Glu98 was the most distinctive residue of the target site, an acidic side chain beside two more acids, Glu100 and Glu101, with the aromatic ring of Phe95 close by. The target was a response regulator transcription factor from Chitinophaga, or perhaps one domain of it; such proteins relay signals in bacteria. The binder was an antibody Fv, a heavy and a light variable domain. Every structure and every effect on binding described here was computed by a structure prediction model, not measured. Residues marked heavy or light belong to the antibody, the rest to the target, and numbering runs sequentially along each chain.

Target sequence: MKRILVIEDDLLMIHVVELIIQKEGHHADLAYNGKEAAMLLGTYDYDLVIADLKLPFPYLDDLSAQLRNQRARRPMPVILVLPAYFVMDSISSWFGMEAEEIIIRPFSPVELTSKIQALLN

Starting antibody: VH: EVQLVQSGAEVKKPGASVKVSCKASGYTFFLYTMHWVRQAPGQGLEWMGRINAIDGKTNYAQKFQGRVTMTRDTSISTAYMELSRLRSDDTAVYYCARTKLFYWGQGTLVTVSS VL: QSVLTQPPSVSEAPRQRVTISCSGSSSDMENKGIHWYQQLPGKAPKLLIYYANRRRAGVSDRFSGSKSGTSASLAISGLQSEDEADYYCAALDDRKGTVVFGGGTKLTVL

Co-folded model of the target and the binder:
């Protein structure tokens, strides 16, 4: 029903997130790097973006800028996934974007499901 | 589950200051932004500014620049809005609202009268 | 400071459909997140619609939103007496983190 972009470079985590999304009755497109994410954002309109900020993440600032530009043209909510410990300077551009929901790793399927449900009808 | 509980009503004289609190629960406070919006009696909603709880950075509406101060205390999950040099047209209900104005506090009536 | 334009009031009969408009300049409306709020008397605003057409969880499907250019609309179908409230649009600037509200619309169900 809804189309969701998952940005996650961990092969196990990305498929766990995909399964959660599918169980909620939605479609997931998967991007495990910034180049794939940019291509998918240019190709499809998304109802939700789930972005897992794992450091180091190649092209992190570029991806933040691309997502912000896409949100300006066609707004969509963002769930940001953060590690338990992070360095503010490395992700400051992403906090400037004001993601609608934020989750700290590790998280349960119930936590992610709750955030998705809060944002998608 | 997300709750924003504001401090009680206040009566102030012109020239005084008021500090309204907004205590958050049901989420990780410091990861989100808090906005402040006011509404004079019988009037519409007016955005005052916001504070990012993680770093304390603020962005104020031009109308309130120089009179408003927004702060937070992450140890008690509480945001604050202080308005100084009060005048009668500052009489309003003051609301806090979380990131993108998704969740709102119950409002705090501030009455400014001599 | 800018204010988005809404009609001051609208009215319509029960079970009918009403539309509330929200408009502004290109700089106030384009590339902005448009949200709609319901405010019942004496209550805090309640988010109904965000990003122009996305219904908040728990909001009746009688409420819908749309945006075209510098104009946005909230539609309420199947009007009920409990829909009598003030309705506000808001434009959220994601880049600046700023918010501009509309002047508000009082809905009366006749």
């Amino acid at each position: 029903m809804k189309r969701i972009l998952v940005i996650e470079d961990d092969l196990l985590m990305i498929h766990v997130v995909e399964l959660i999304i599918q169980k909620e009755g939605h479609h997931a497109d998967l991007a495990y790097n910034g180049k794939e994410a940019a291509m998918l954002l240019g190709t499809y309109d998304y109802d939700l973006v789930i972005a897992d900020l794992k450091l180091p993440f190649p092209y992190l600032d570029d991806l933040s800028a691309q997502l912000r530009n896409q949100r300006a043209r066609r707004p969509m909510p963002v769930i940001l996934v953060l590690p338990a410990y992070f360095v503010m300077d490395s992700i400051s551009s992403w906090f400037g974007m004001e993601a609608e929901e934020i989750i700290i790793r590790p998280f349960s399927p119930v936590e992610l499901t709750s955030k998705i449900q809060a944002l998608l009808n | 589950e997300v709750q924003l509980v504001q401090s009680g009503a206040e009566v102030k004289k012109p020239g005084a200051s008021v500090k309204v609190s907004c205590k958050a629960s049901g989420y990780t406070f410091f990861l989100y932004t808090m906005h402040w919006v006011r509404q004079a009696p019988g009037q519409g909603l007016e955005w005052m500014g916001r504070i990012n709880a993680i770093d304390g950075k603020t962005n104020y509406a031009q109308k309130f620049q120089g009179r408003v101060t927004m702060t937070r205390d992450t140890s008690i999950s509480t945001a604050y809005m202080e308005l100084s040099r009060l005048r009668s047209d500052d009489t309003a209900v003051y609301y806090c609202a979380r990131t993108k104005l998704f969740y709102w506090g119950q409002g705090t009536l501030v009455t400014v009268s001599s | 400071q800018s204010v988005l334009t809404q009609p001051p009031s609208v009215s319509e009969a029960p079970r009918q459909r009403v539309t509330i408009s929200c408009s502004g300049s290109s700089s106030d409306m384009e590339n902005k997140g448009i949200h709609w709020y319901q405010q019942l008397p004496g209550k805090a605003p309640k988010l109904l619609i965000y990003y122009a057409n996305r219904r908040r969880a728990g909001v009746s499907d009688r409420f819908s939103g749309s945006k075209s250019g510098t104009s946005a609309s909230l539609a309420i179908s199947g009007l009920q007496s409990e829909d009598e409230a003030d309705y506000y649009c808001a434009a959220l600037d994601d880049r600046k983190g700023t918010v501009v509200f509309g002047g508000g619309t009082k809905l009366t169900v006749l």

In the starting model, the heavy chain faced the acids and Phe95, while the light chain covered Pro75, Met76, Pro77 and Arg71. Each step below was compared with the incumbent, the best design up to that point.

Step 1 combined two substitutions, heavy R98Y/light Y51F. Owing to this pair, the complex was predicted to weaken greatly, and the incumbent stayed. Heavy Arg98, in CDR-H3, had formed a salt bridge with Glu101. Light Tyr51, in CDR-L2, had packed against Pro75, Met76, Pro77 and Glu100 and hydrogen-bonded to Glu100. The model no longer settled on a reliable arrangement. A likely reason is that tyrosine cannot replace arginine's positive charge, though the share of light Y51F, which removed a hydroxyl, remained unknown.

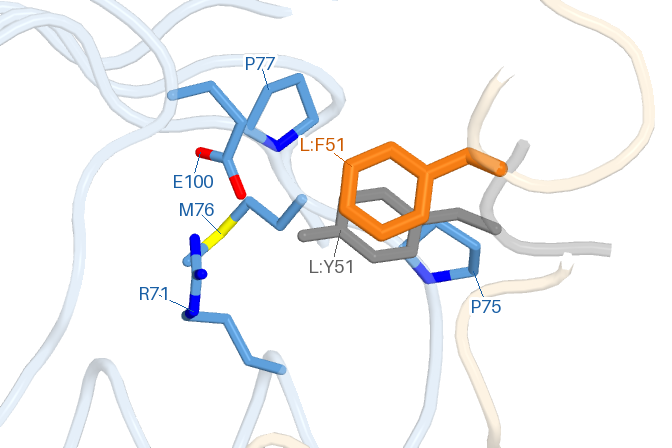
Close-up of light Y51F, with the old side chain in gray, the new one in orange and target residues Arg71, Pro75, Met76, Pro77 and Glu100 in blue. Dashes in these pictures mark polar contacts in a single prediction; only those that persist from model to model count as bonds in the text.

Step 2 tried light Y50F/light D94L. Note: this pair was expected to strengthen the complex with the target, so both substitutions were carried forward. Light Tyr50, a framework residue, had packed on Pro77 and Leu119 and hydrogen-bonded to the backbone of Leu119; phenylalanine kept the packing without that bond. Light Asp94, in CDR-L3, had paired with Arg71, whereas leucine packed on Arg71 and Pro75. The gain perhaps came from greater nonpolar contact, even at the cost of a salt bridge. The two changes were not separated.

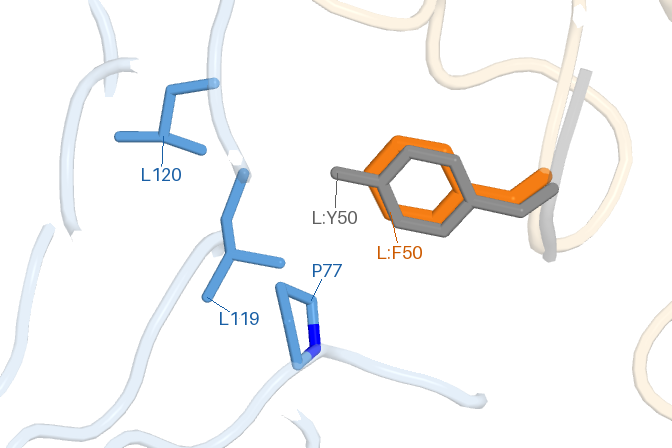
Close-up of light Y50F with target residues Pro77, Leu119 and Leu120.

Step 3 tested heavy T99S/light N31D. Looking at this pair, the predicted binding verdict was unfavorable, and the incumbent stayed. Heavy Thr99, in CDR-H3, had packed on Glu98; serine made only slight contact there, plausibly because it lacks threonine's methyl group. Light residue 31, in CDR-L1, lay at the margin near Ala72 and Arg73 before and after. Elsewhere, heavy Phe102 lost its packing on Leu119 and light Phe50 its packing on Pro77.

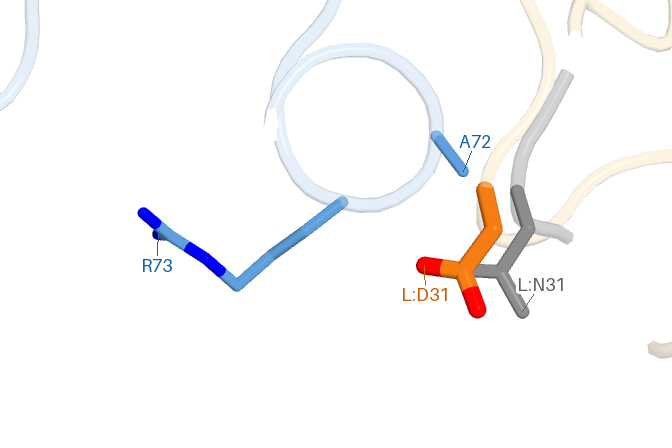
Close-up of light N31D with target residues Ala72 and Arg73.

Step 4 paired heavy R98Y with light G33N. Owing to these substitutions, the complex was predicted to weaken greatly, and neither was kept. In the incumbent, heavy Arg98 held its salt bridge with Glu101 and also hydrogen-bonded to the backbone of Glu100. Light Gly33, in CDR-L1, made only slight contact with Pro75. No dependable pose was returned. Loss of the positive charge facing Glu101 again offered a plausible reason, but the bulkier, polar asparagine could have contributed.

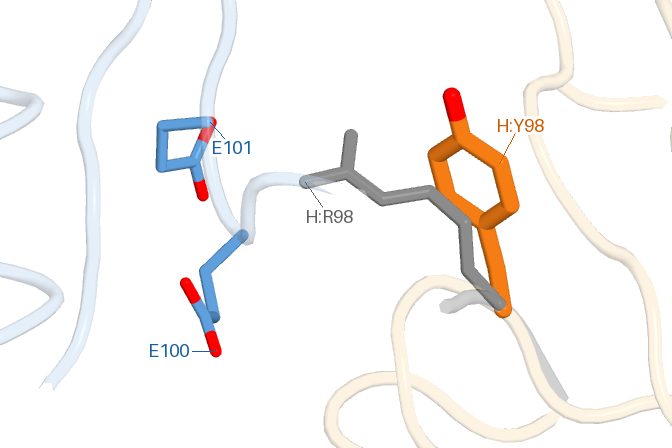
Close-up of heavy R98Y, laid onto the earlier design's pose, with target residues Glu100 and Glu101.

Step 5 joined heavy I54P/heavy R98Q/light R55L. Note: this trio was expected to weaken the complex with the target greatly, so the incumbent stayed. Heavy Ile54, in CDR-H2, had packed on Met88 and Phe95. Heavy Arg98 had bound Glu101 and the backbone of Glu100, and light Arg55, in CDR-L2, had lightly touched Asn121. The model gave no trustworthy arrangement for the variant. Glutamine is polar but uncharged, so it could not have preserved the salt bridge; how much each change mattered was not resolved.

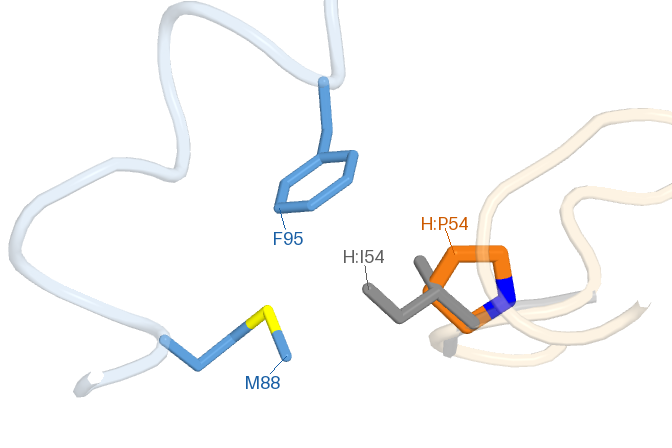
Close-up of heavy I54P, laid onto the earlier design's pose, with target residues Met88 and Phe95.

Step 6 changed only the light chain, with G33D/R56A. Looking at this pair, the predicted binding verdict was strongly unfavorable, and the incumbent stayed. Light Gly33 had only grazed Pro75, and light Arg56, in CDR-L2, had made slight contact with Ala118 and Asn121. The interface was no longer placed with confidence. Such small contacts do not explain so large a loss.

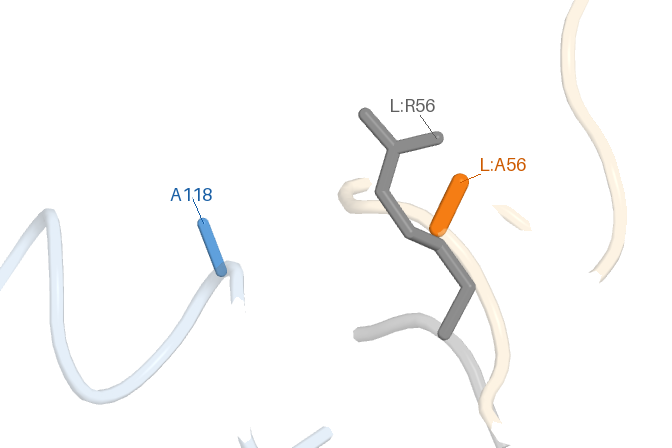
Close-up of light R56A with target residue Ala118.

Step 7 tested heavy Y32F/heavy R50I. Owing to this pair, the complex was predicted to weaken greatly, and both were dropped. Heavy Tyr32, in CDR-H1, had packed on Glu101 and Ile102, and its side chain had hydrogen-bonded to the backbone of Ile102. Heavy Arg50, in CDR-H2, had formed a salt bridge with Glu98. Phenylalanine cannot make the tyrosine's hydrogen bond, and isoleucine cannot pair with an acid; either loss could have contributed to the unreliable pose.

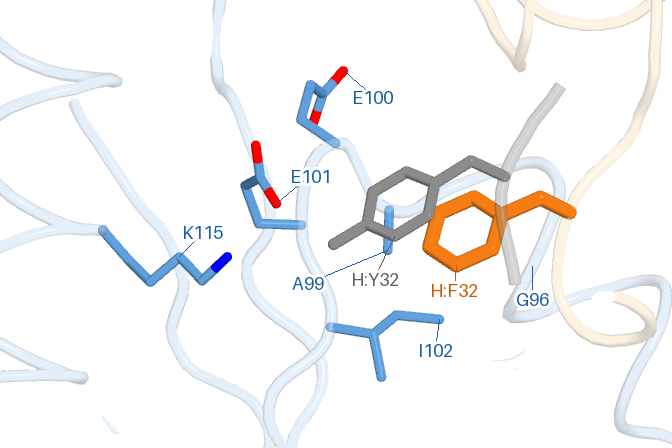
Close-up of heavy Y32F with target residues Gly96, Ala99, Glu100, Glu101, Ile102 and Lys115.

Step 8 combined heavy Y32F with light Y51R. Note: this pair was expected to weaken the complex with the target greatly, and the incumbent stayed. Heavy Tyr32 again stood to lose its hydrogen bond to the Ile102 backbone. Light Tyr51 had packed among Pro75, Met76, Pro77 and Glu100 while hydrogen-bonding to Glu100. Arginine could in principle pair with that acid, but it lacks an aromatic ring to set against the largely nonpolar patch. The prediction lost any clear interface, and the two effects could not be told apart.

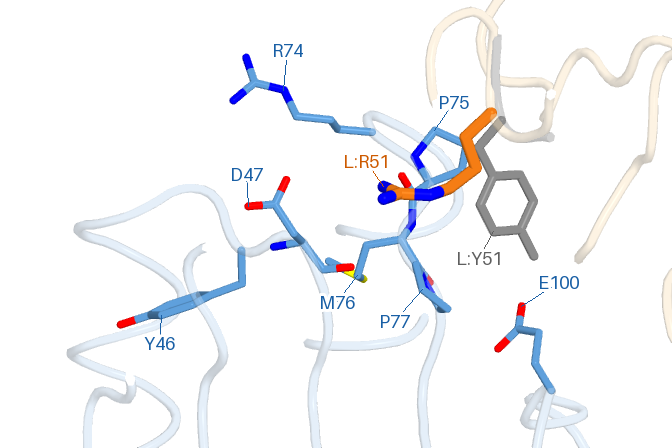
Close-up of light Y51R, laid onto the earlier design's pose, with target residues Tyr46, Asp47, Arg74, Pro75, Met76, Pro77 and Glu100.

Step 9 brought together heavy T33Y/light N31G/light R95I. Looking at this trio, the predicted binding verdict was favorable, and all three substitutions were carried forward. Heavy Thr33, in CDR-H1, had made slight contact with Glu98; tyrosine packed on it and hydrogen-bonded to the backbone of Phe95. Light Arg95, in CDR-L3, had hydrogen-bonded to Asn69 and packed on Ala72, but sat near the like-charged Arg68. Isoleucine packed on Arg68 and Ala72, possibly helping by removing that repulsion. Light residue 31 stayed marginal. No single change could be given the credit.

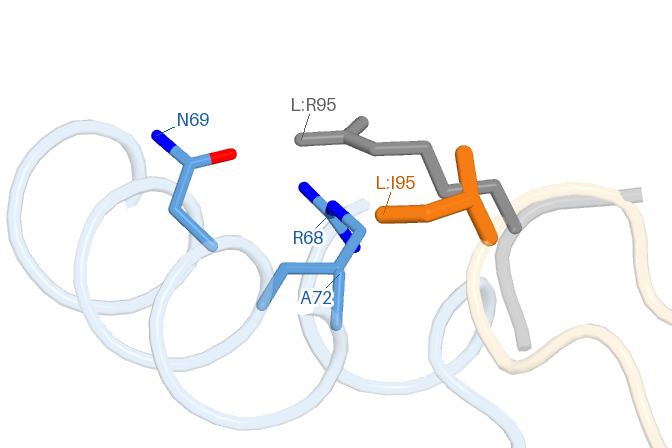
Close-up of light R95I with target residues Arg68, Asn69 and Ala72.

Step 10 tried heavy L31Y/heavy Y32M, neighbors in CDR-H1. Owing to this pair, the complex was predicted to weaken greatly, and the incumbent stayed. Heavy Leu31 had packed on Phe95, Ile102 and Ile104. Heavy Tyr32 had packed on Glu101 and Ile102, with hydrogen bonds to Glu101 and to the Ile102 backbone. Methionine cannot supply those side-chain hydrogen bonds, a plausible reason for the loss of a convincing pose, although heavy L31Y also altered a nonpolar contact.

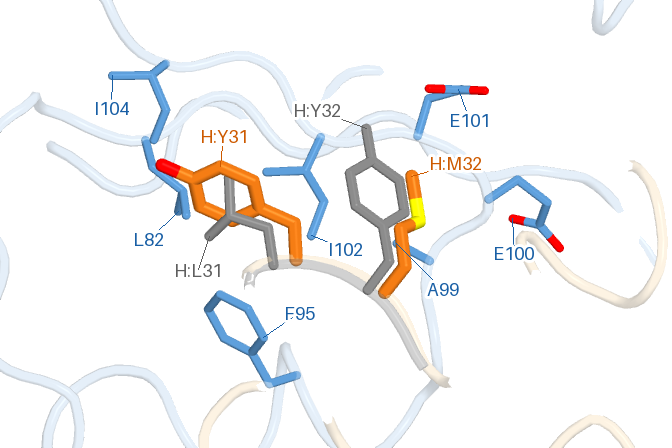
Close-up of heavy L31Y/Y32M, laid onto the earlier design's pose, with target residues Leu82, Phe95, Ala99, Glu100, Glu101, Ile102 and Ile104.

Step 11 tested heavy K100R/light L94D. Note: this pair was expected to weaken the complex with the target, and neither was kept. Heavy Lys100, in CDR-H3, had made salt bridges with Glu98 and Glu100, and its side chain had hydrogen-bonded to the Glu98 backbone. Arginine kept only the Glu100 salt bridge, though the residue's own backbone still hydrogen-bonded to Glu98. Light Asp94 regained a salt bridge with Arg71 but lost leucine's packing on Pro75. Equal charge evidently did not guarantee equal contacts.

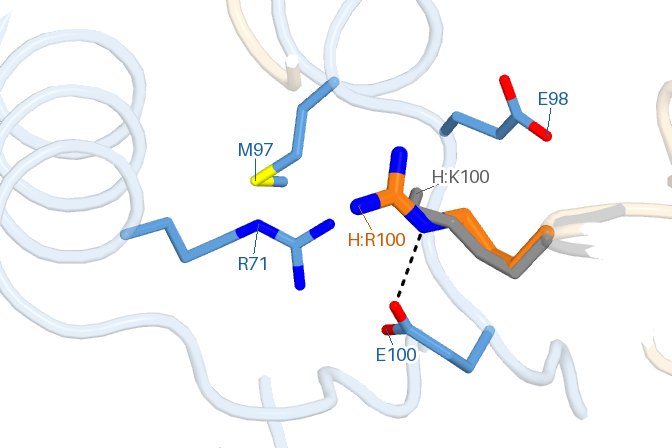
Close-up of heavy K100R with target residues Arg71, Met97, Glu98 and Glu100.

Step 12 paired heavy R50K with heavy N52L, both in CDR-H2. Looking at these substitutions, the predicted binding verdict was favorable, and both were carried forward. Heavy Lys50 preserved the salt bridge with Glu98. Heavy Asn52 had made no steady target contact, whereas leucine packed on Phe95, a sensible match of nonpolar surfaces. Heavy Tyr33 also gained packing on Phe95, while heavy Ile54 lost its own. The separate contributions were not isolated.

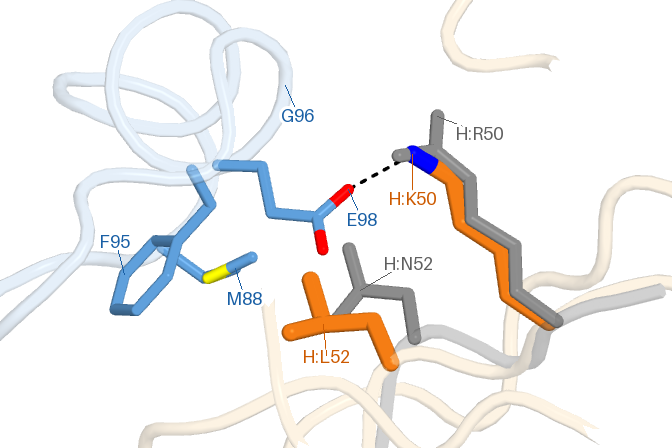
Close-up of heavy R50K/N52L with target residues Met88, Phe95, Gly96 and Glu98.

Step 13 combined heavy L31R/heavy Y33R/heavy F102Y. Owing to this trio, the complex was predicted to weaken greatly, and the incumbent stayed. Heavy Leu31 had packed on Phe95, Ile102 and Ile104; heavy Tyr33 on Phe95 and Glu98, with a hydrogen bond to the Phe95 backbone; and heavy Phe102, in CDR-H3, on Glu100 and Leu119. The modelled interface became unreliable. Placing a charge at heavy 31, against three nonpolar residues, was a likely liability, but the trio was tested only together.

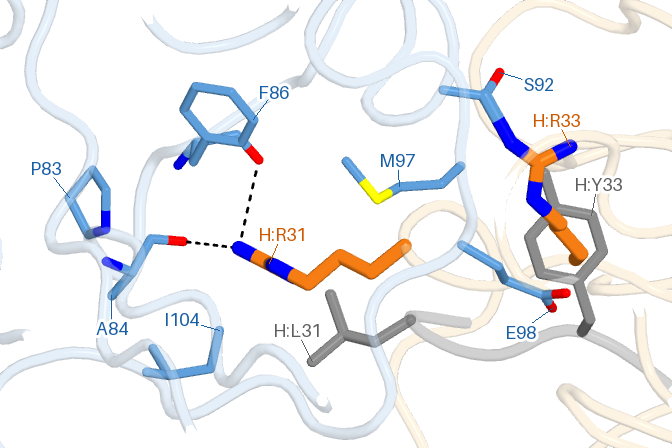
Close-up of heavy L31R/Y33R with target residues Pro83, Ala84, Phe86, Ser92, Met97, Glu98 and Ile104.

Step 14 tried heavy L52N/light L94D. Note: this pair was expected to weaken the complex with the target, and the incumbent stayed. Heavy Asn52 made only slight contact with Phe95, although heavy Ile54 regained packing there. Light Asp94 recovered the salt bridge with Arg71 but gave up leucine's packing on Arg71 and Pro75. The likely cost was lost nonpolar contact at one or both positions.

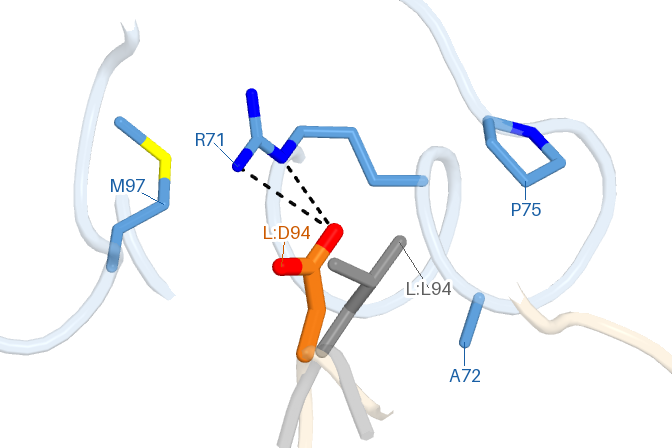
Close-up of light L94D with target residues Arg71, Ala72, Pro75 and Met97.

Step 15 joined heavy F102L/light L94V. Looking at this pair, the predicted binding verdict was unfavorable, and neither substitution was kept. Heavy Leu102 still packed on Glu100 but lost Leu119, perhaps because it is smaller than phenylalanine. Light Val94 kept Arg71 and Pro75 and added Ala72, so its local contacts offered no clear reason for the decline.

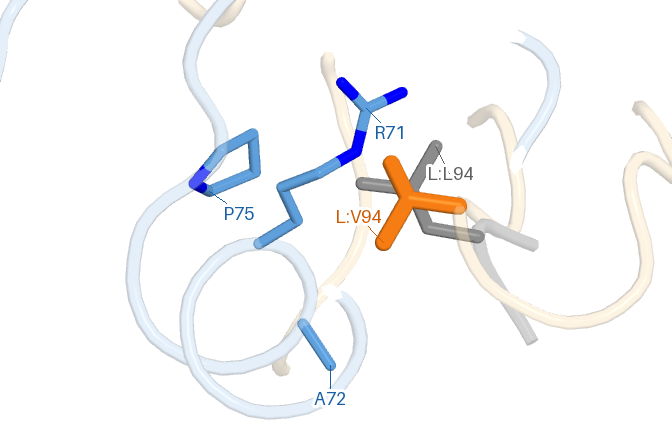
Close-up of light L94V with target residues Arg71, Ala72 and Pro75.

The best design overall was therefore the incumbent from step 12, predicted to bind far better than the starting antibody. It carried heavy T33Y/R50K/N52L and light N31G/Y50F/D94L/R95I.

Final antibody: VH: EVQLVQSGAEVKKPGASVKVSCKASGYTFFLYYMHWVRQAPGQGLEWMGKILAIDGKTNYAQKFQGRVTMTRDTSISTAYMELSRLRSDDTAVYYCARTKLFYWGQGTLVTVSS VL: QSVLTQPPSVSEAPRQRVTISCSGSSSDMEGKGIHWYQQLPGKAPKLLIFYANRRRAGVSDRFSGSKSGTSASLAISGLQSEDEADYYCAALDLIKGTVVFGGGTKLTVL

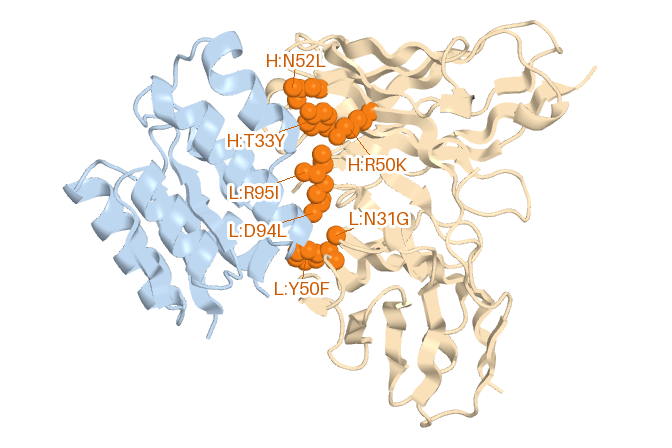
The whole final complex, with the target in pale blue, the binder in pale orange and the side chains that differ from the start as orange spheres.

What this target wanted, according to the predictions, was positive charge against its acids and nonpolar or aromatic surface around them. Heavy Lys50 and Lys100 served Glu98 and Glu100, and heavy Arg98 served Glu101. Every variant that replaced heavy Arg98 with an uncharged residue fared far worse, though always alongside another change. Lysine was favored at heavy 100, where arginine appeared in a weaker pair.

Around Phe95, the predictions favored leucine at heavy 31 and 52, tyrosine at heavy 33 and isoleucine at heavy 54. Tyrosine at heavy 32 offered both packing and hydrogen bonding, and all three pairs that replaced it did far worse. Phenylalanine at heavy 102 reached both Glu100 and Leu119; neither tyrosine nor leucine appeared there in a successful combination.

On the light chain, tyrosine was favored at position 51, phenylalanine at 50, leucine at 94 and isoleucine at 95. Aspartate at 94 gained a salt bridge with Arg71, yet both pairs that restored it were weaker. Light Gly33 and Arg56 were best left alone, for reasons the contacts did not reveal. The main things to avoid were uncharged residues opposite the acids and charged ones against the nonpolar patches. Because the substitutions were tested in groups, these remain predicted preferences, not proven effects of single residues.